# Shaping a minibinder against L-ectoine synthase

The starting design is a 63-residue minibinder that lays two helices against L-ectoine synthase from Sporosarcina pasteurii. All structures and binding effects here are computed, and only experiments could confirm them.

Target sequence: MIVRTIDEIIGTENEVESDTWTSRRLLLEKDGMGFSFHETIIYAGTETHIHYQNHLEAVYCVGGDGEIETVSDGKVYPIQDGTMYALDQHDEHYPRGGKTDMRLICTFNPPLVGTETHDENGVYPLLSKQPVGK

Starting binder: QTETEKRLKYFFKRFFKLSRRYIEKLYEAIAAGDGKKVAAVANAFLAFLARKEEWLKRILASQ

Computed backbone of the complex, before any changes:
């Protein structure tokens, strides 16, 4: 039985923060579940460029608002409480925080180890982006 | 106690680093004369401050 709280994680090495997001690692590869499980906060008014080349990700929004743009086709999906999205093609994408922080539950298959670098995960934060007309 | 000190040290290290970045962006928007960007950065900084205050309270309450 594994039970962990966000209160135990805030301010520890299991909370990783960038300029545009925070990731709180609740389950990692070493926990032996076959997937990892995270709380992620995408900050309001930010944009992050993400491409998980080595993992599939499923995401559930538990609060706030935002959007996801997929790079392959430029489609934009609004995200709000109760929305699920899955990067089943290792989709390169832009999560954007909306008027409020977008609070997400993220799962990865295979699980994250917790020592992944920028290059290995393909995550690079962007603090702002001006919309470009098509 | 020692754990709390480690958590607070990490928290404030990140807090001051990110606060400087928000001030730098605010200065850049002001220098560019971009009033809409000034307002957007200021709102994001206020959201950041509210978020950090909540997280600090949770660290302190988890004793």
């Amino acid at each position: 039985m594994i039970v962990r709280t966000i209160d135990e994680i805030i301010g520890t090495e299991n909370e990783v923060e960038s300029d545009t997001w925070t990731s709180r690692r609740l389950l990692l590869e070493k926990d032996g579940m076959g997937f990892s499980f995270h709380e992620t906060i995408i900050y309001a008014g930010t944009e992050t460029h993400i491409h998980y080349q080595n993992h599939l990700e499923a995401v559930y929004c538990v609060g706030g608002d935002g959007e996801i743009e997929t790079v392959s086709d430029g489609k934009v999906y609004p995200i709000q409480d109760g929305t699920m999205y899955a990067l089943d093609q290792h989709d390169e994408h832009y999560p954007r925080g909306g008027k409020t922080d977008m609070r997400l539950i993220c799962t990865f298959n295979p699980p994250l180890v917790g020592t992944e670098t920028h290059d290995e995960n393909g995550v690079y934060p962007l603090l702002s982006k001006q919309p470009v007309g098509k | 106690q020692t754990e709390t000190e480690k958590r607070l040290k990490y928290f404030f290290k990140r807090f001051f680093k990110l606060s400087r970045r928000y001030i730098e962006k605010l200065y850049e928007a002001i220098a560019a004369g971009d009033g809409k960007k000034v307002a957007a950065v200021a709102n994001a900084f206020l959201a950041f401050l509210a978020r950090k205050e909540e997280w600090l309270k949770r660290i302190l309450a988890s004793q």

On binder helix 1, R7, Y10 and R14 hydrogen-bond to the target's backbone, L18 rests against target E17 and D19, and R21 forms a salt bridge with target D19. On helix 2, R51, K52 and R58 pair with target D101, E17 and D7 respectively, while W55, R58 and I59 gather around target I10.

Each trial makes substitutions in the best binder so far, called the parent sequence, and is judged against it.

## Trial 1

With W to K at position 55, does the binder still hold the target as well as before?

Prediction: No, it holds on less well. On helix 2, W55 lies against target I10, T22 and R24, whereas the variant cannot be placed reliably. Lysine probably replaces that broad ring poorly and brings positive charge near target R24. W55 stays.

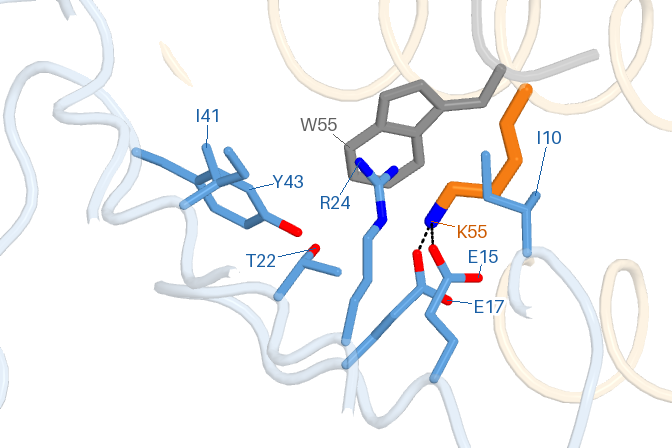
W to K at position 55 near target I10, T22 and R24, with the old side chain gray, the new one orange and target residues blue. In every panel, a dashed line is a polar contact in that particular model; the text follows the consensus of the predictions, so the two can differ.

## Trial 2

Does a variant with K to V at position 25 and R to K at position 58 retain less affinity than the parent sequence?

Prediction: Yes, it retains less. Binder K25, on helix 1, has no consistent partner here, while R58 touches target D7 and I10. Lysine keeps the charge but may lack arginine's reach. With an uncertain pose, neither substitution can be singled out, and both are dropped.

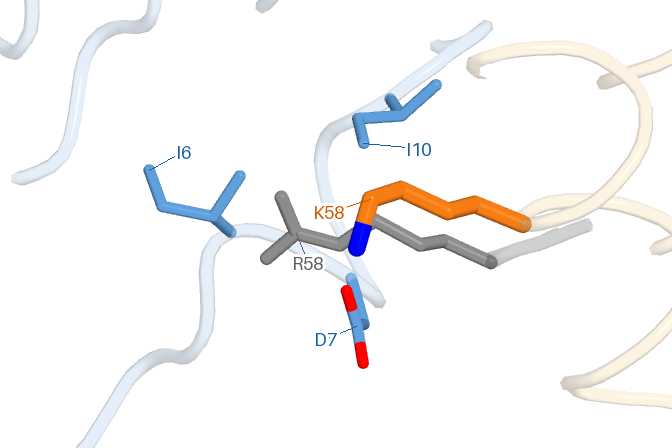
R to K at position 58 beside target I6, D7 and I10.

## Trial 3

Say we put I to S at position 59 into the binder. Gain, loss, or no real change in binding?

Prediction: Loss. Binder I59 makes a hydrophobic contact with target I10, which small, polar serine probably cannot replace. No dependable pose emerges, and I59 stays.

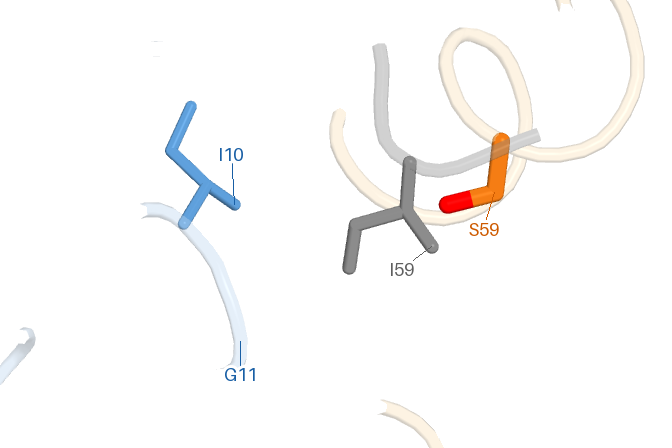
I to S at position 59 beside target I10 and G11.

## Trial 4

What happens to binding with K to R at position 6, K to E at position 25, A to K at position 40 and W to I at position 55?

Prediction: It goes down. Binder K6 only grazes target G11, and K25 and A40 have no regular partners. Losing the W55 ring is therefore a plausible cause, though it is not isolated and the new placement is unclear. None is kept.

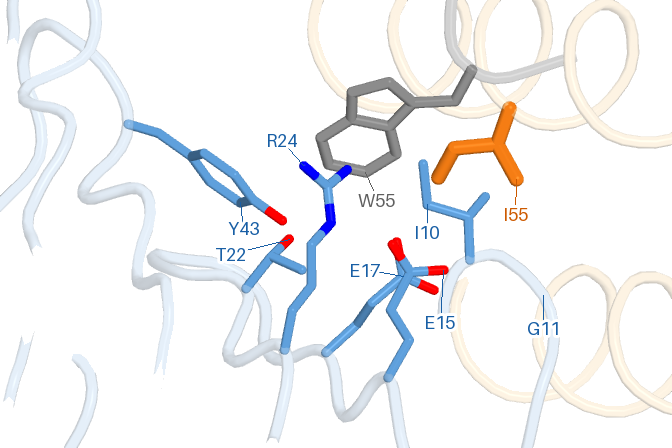
W to I at position 55 near target I10, T22 and R24.

## Trial 5

Would K to R at position 25, E to K at position 28, K to Y at position 52 and W to Q at position 55 make binding weaker or stronger?

Prediction: Weaker. The variant gives up both the K52 charge that pairs with target E17 and the W55 ring. Either could matter, but there is no trustworthy pose to inspect. The parent sequence stands.

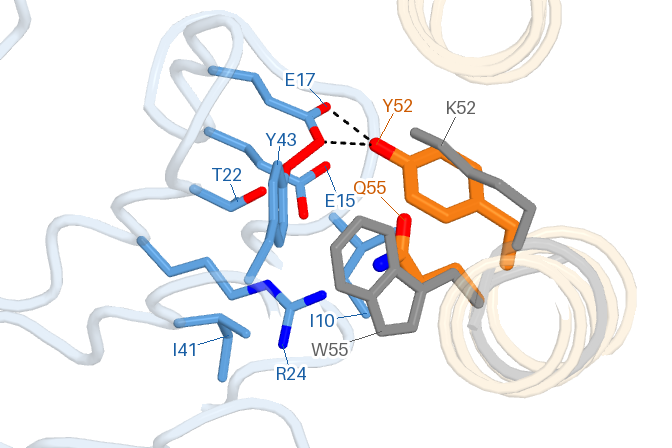
W to Q at position 55 and K to Y at position 52 near target I10, E17 and R24.

## Trial 6

Can I make R to Y at position 14 without expecting to lose binding?

Prediction: Yes, binding should improve. This helix 1 position loses its hydrogen bond to the backbone of target E17, but the new ring still lies against that residue. Binder R7 gains contact with target E8, and binder Y10 with target T12 and E13, suggesting a more closely seated helix. Y14 joins the parent sequence.

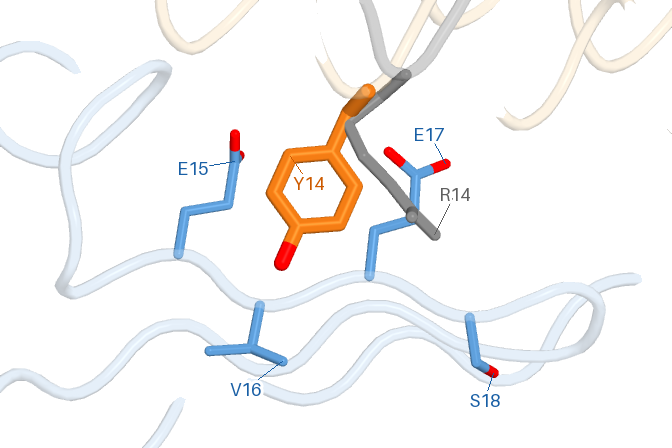
R to Y at position 14 along target E15, V16, E17 and S18.

## Trial 7

With Y to R at position 14 and K to R at position 25, does the binder hold on as well as before?

Prediction: No, it probably holds less well. Binder R14 forms salt bridges with target E15 and E17. Binder K25 now pairs with target D19, and arginine keeps that pairing while reaching target L127, Q130 and V132. Although binder R7 loses target E8, the contacts do not readily explain a decline. Neither substitution is kept.

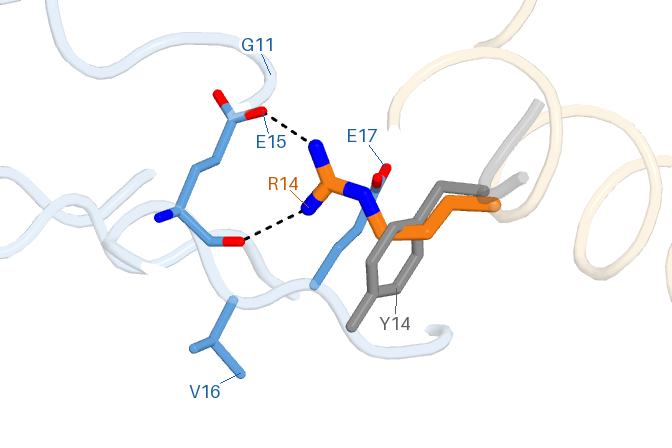
Y to R at position 14 near target E15, V16 and E17.

## Trial 8

Does a variant with L to R at position 18 and K to A at position 25 retain less affinity than the parent sequence?

Prediction: Yes, it retains less. Where binder L18 leans on target E17, arginine makes backbone hydrogen bonds and pairs with target D19 and E120. However, position 25 loses its salt bridge to target D19, binder R51 loses target D101, and binder W55 leaves target R24. These losses may outweigh the gains. Both substitutions are dropped.

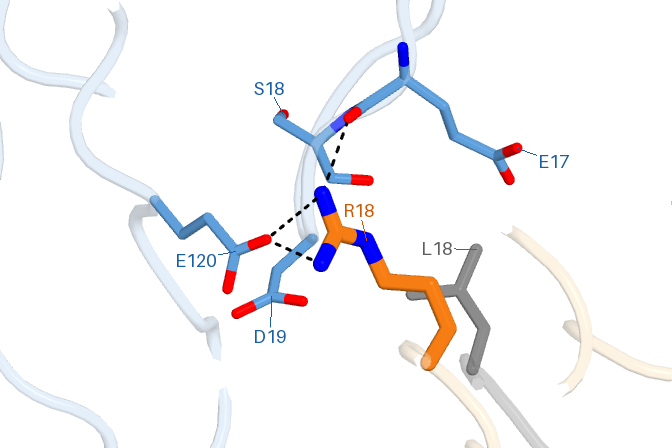
L to R at position 18 among target E17, S18, D19 and E120.

## Trial 9

Say we introduce R to N at position 51. Gain, loss, or no real change in binding?

Prediction: A large loss. On helix 2, R51 lies against target Y43 and pairs with target D101. Short, neutral asparagine leaves the binder without a convincing placement, suggesting that length, charge or both matter here. R51 stays.

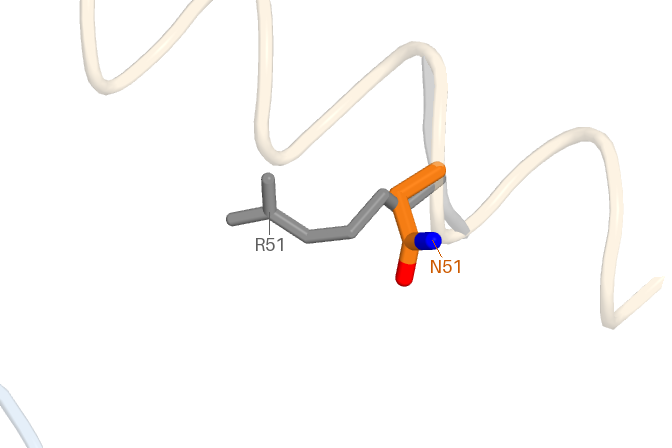
R to N at position 51, with the old binder overlaid on the new pose and no target residue near enough to draw.

## Trial 10

What happens to binding with Y to R at position 14 and N to G at position 43?

Prediction: It probably goes down. Binder position 14 trades packing against target E17 for a backbone hydrogen bond, and binder Y10 loses target E13. Binder position 43 has no lasting contact either way, though glycine might loosen helix 2. The parent sequence stands.

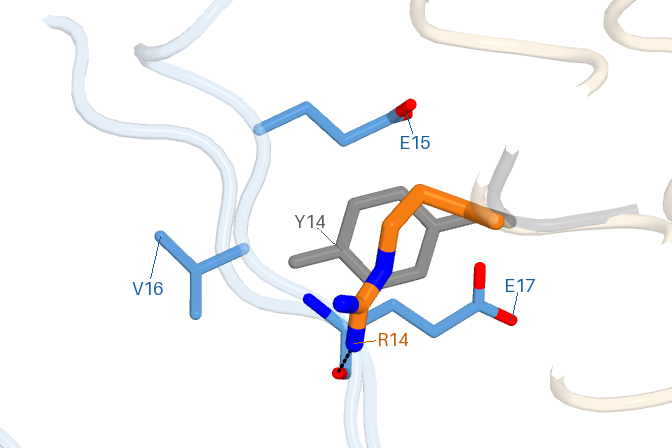
Y to R at position 14 beside target E15, V16 and E17.

## Trial 11

Would Y to R at position 14, K to Q at position 52, W to Y at position 55 and L to A at position 56 make binding weaker or stronger?

Prediction: Slightly stronger. Binder Y55 keeps a ring against target I10 and hydrogen-bonds to target R24, which may suit this partly hydrophobic, partly polar patch. Binder Q52 replaces a salt bridge to target E17 with a hydrogen bond, while binder R51 switches its pairing from target D101 to E17. Binder R14 pairs with target E15 and E17, and binder A56 has no regular partner. No single substitution earns the credit, and all four are carried forward.

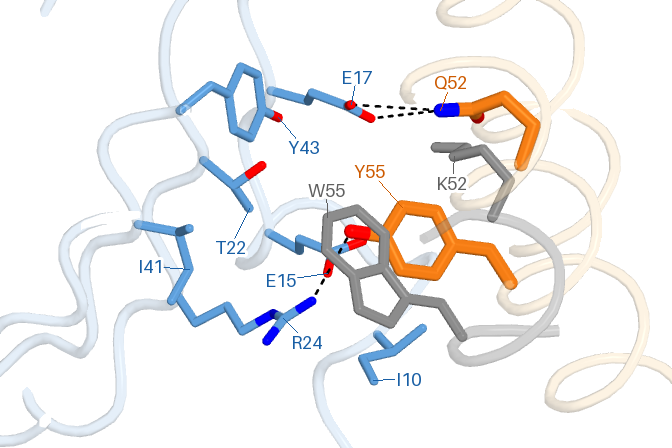
W to Y at position 55 and K to Q at position 52 near target I10, E17 and R24.

## Trial 12

Can I combine L to K at position 18, E to W at position 24, E to S at position 28 and I to N at position 59 without expecting to lose binding?

Prediction: No, binding drops sharply. Binder L18 rests on target E17 and S18, and binder I59 on target G11, while the two replaced glutamates lack consistent contacts. Turning both hydrophobic residues polar may be responsible, but the variant's pose is unresolved. None is kept.

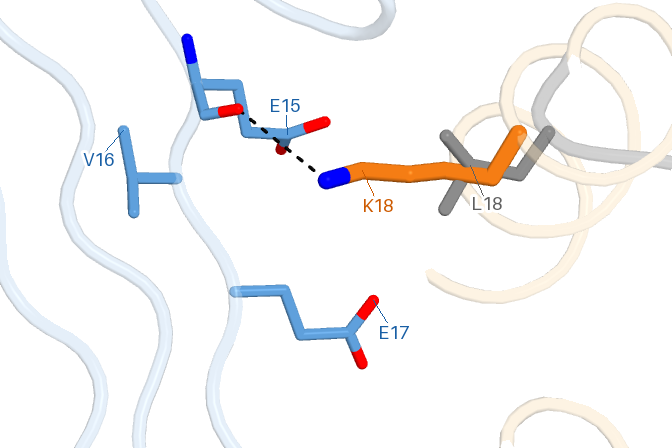
L to K at position 18 near target E15, V16 and E17, with the old binder overlaid on the new pose.

## Trial 13

With Q to Y at position 52 and Y to W at position 55, does the binder still hold on as well?

Prediction: No, it holds far less well. Binder Q52 and Y55 hydrogen-bond to target E17 and R24 respectively, and the variant has no reliable placement. Since W55 serves in earlier parent sequences, the trouble may lie with Y52 or with two bulky rings a turn apart. Both substitutions are dropped.

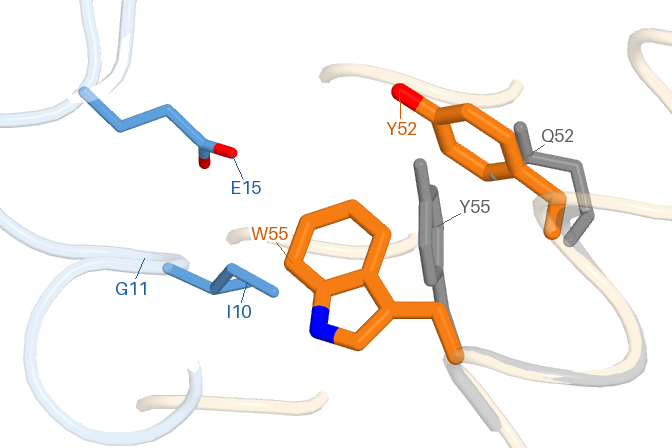
Y to W at position 55 and Q to Y at position 52 near target I10, G11 and E15, with the old binder overlaid on the new pose.

## Trial 14

Does a variant with K to I at position 25 retain less affinity than the parent sequence?

Prediction: Yes, much less. Binder K25 forms a salt bridge with target D19, which uncharged isoleucine only brushes. This lone substitution suggests that the pairing matters in this parent sequence. K25 stays.

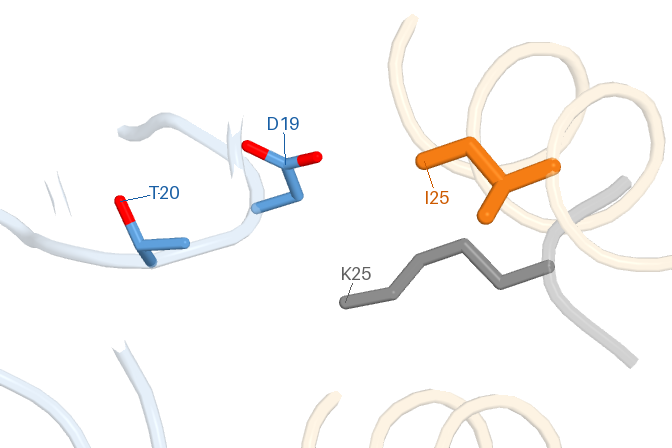
K to I at position 25 beside target D19 and T20.

## Trial 15

Say we introduce K to R at position 6 and F to L at position 11. Gain, loss, or no real change in binding?

Prediction: Gain. Neither old helix 1 residue engages the target consistently. Binder R6 now forms a salt bridge with target E13, and binder F48 settles against target E17. The added pairing may help, as may an indirect effect of L11, which has no regular target partner. Both substitutions join the parent sequence.

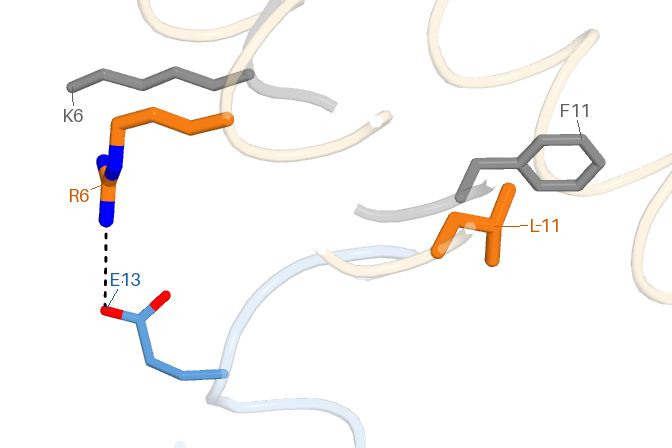
K to R at position 6 and F to L at position 11, with target E13.

## Trial 16

What happens to binding with K to N at position 17 and Q to N at position 52?

Prediction: It goes down. Binder N52, one carbon shorter than glutamine, loses the hydrogen bond to target E17, probably for lack of reach. Binder position 17 has no stable contact either way, but its lost charge could also matter. Neither substitution is kept.

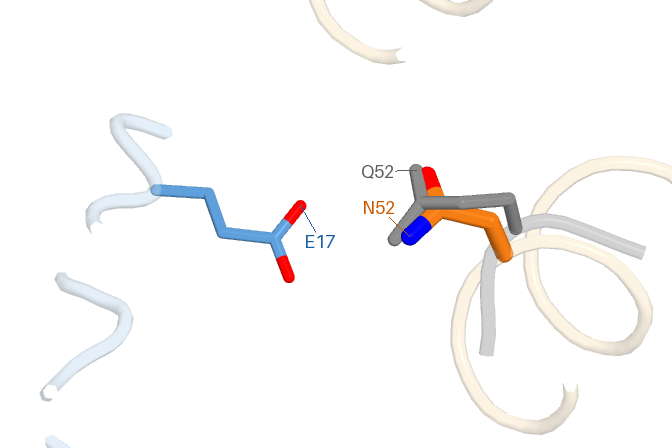
Q to N at position 52 beside target E17.

## The final design and what the target favors

The best design comes from trial 15: QTETERRLKYLFKRFFKLSRRYIEKLYEAIAAGDGKKVAAVANAFLAFLARQEEYAKRILASQ

It differs from the start by R6, L11, Q52, Y55 and A56. It is predicted to bind far better, with moderate confidence in the modelled interface.

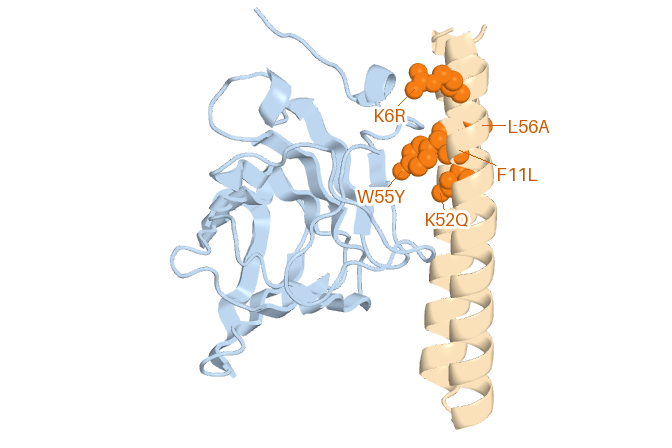
The final complex, with the target pale blue, the binder pale orange and side chains that differ from the start as orange spheres.

Along binder helix 1, the predictions favor long, positive side chains facing acidic ones: R6 for target E13, and R21 and K25 for target D19. Binder R7, Y10 and Y22 supply backbone hydrogen bonds, and L18 adds packing. Position 14 depends on context: tyrosine does better as a lone substitution, yet the final design pairs arginine with target E15 and E17.

On helix 2, they favor R51 for target E17 and Y43, the polar reach of Q52 for target E17, an aromatic ring at position 55 for target I10 and R24, R58 for target D7, and hydrophobic I59. Variants that shorten these side chains substantially, put tyrosine at position 52 or remove the positive charge at position 25 are predicted to fare worse, and extra contacts alone do not ensure a computed gain.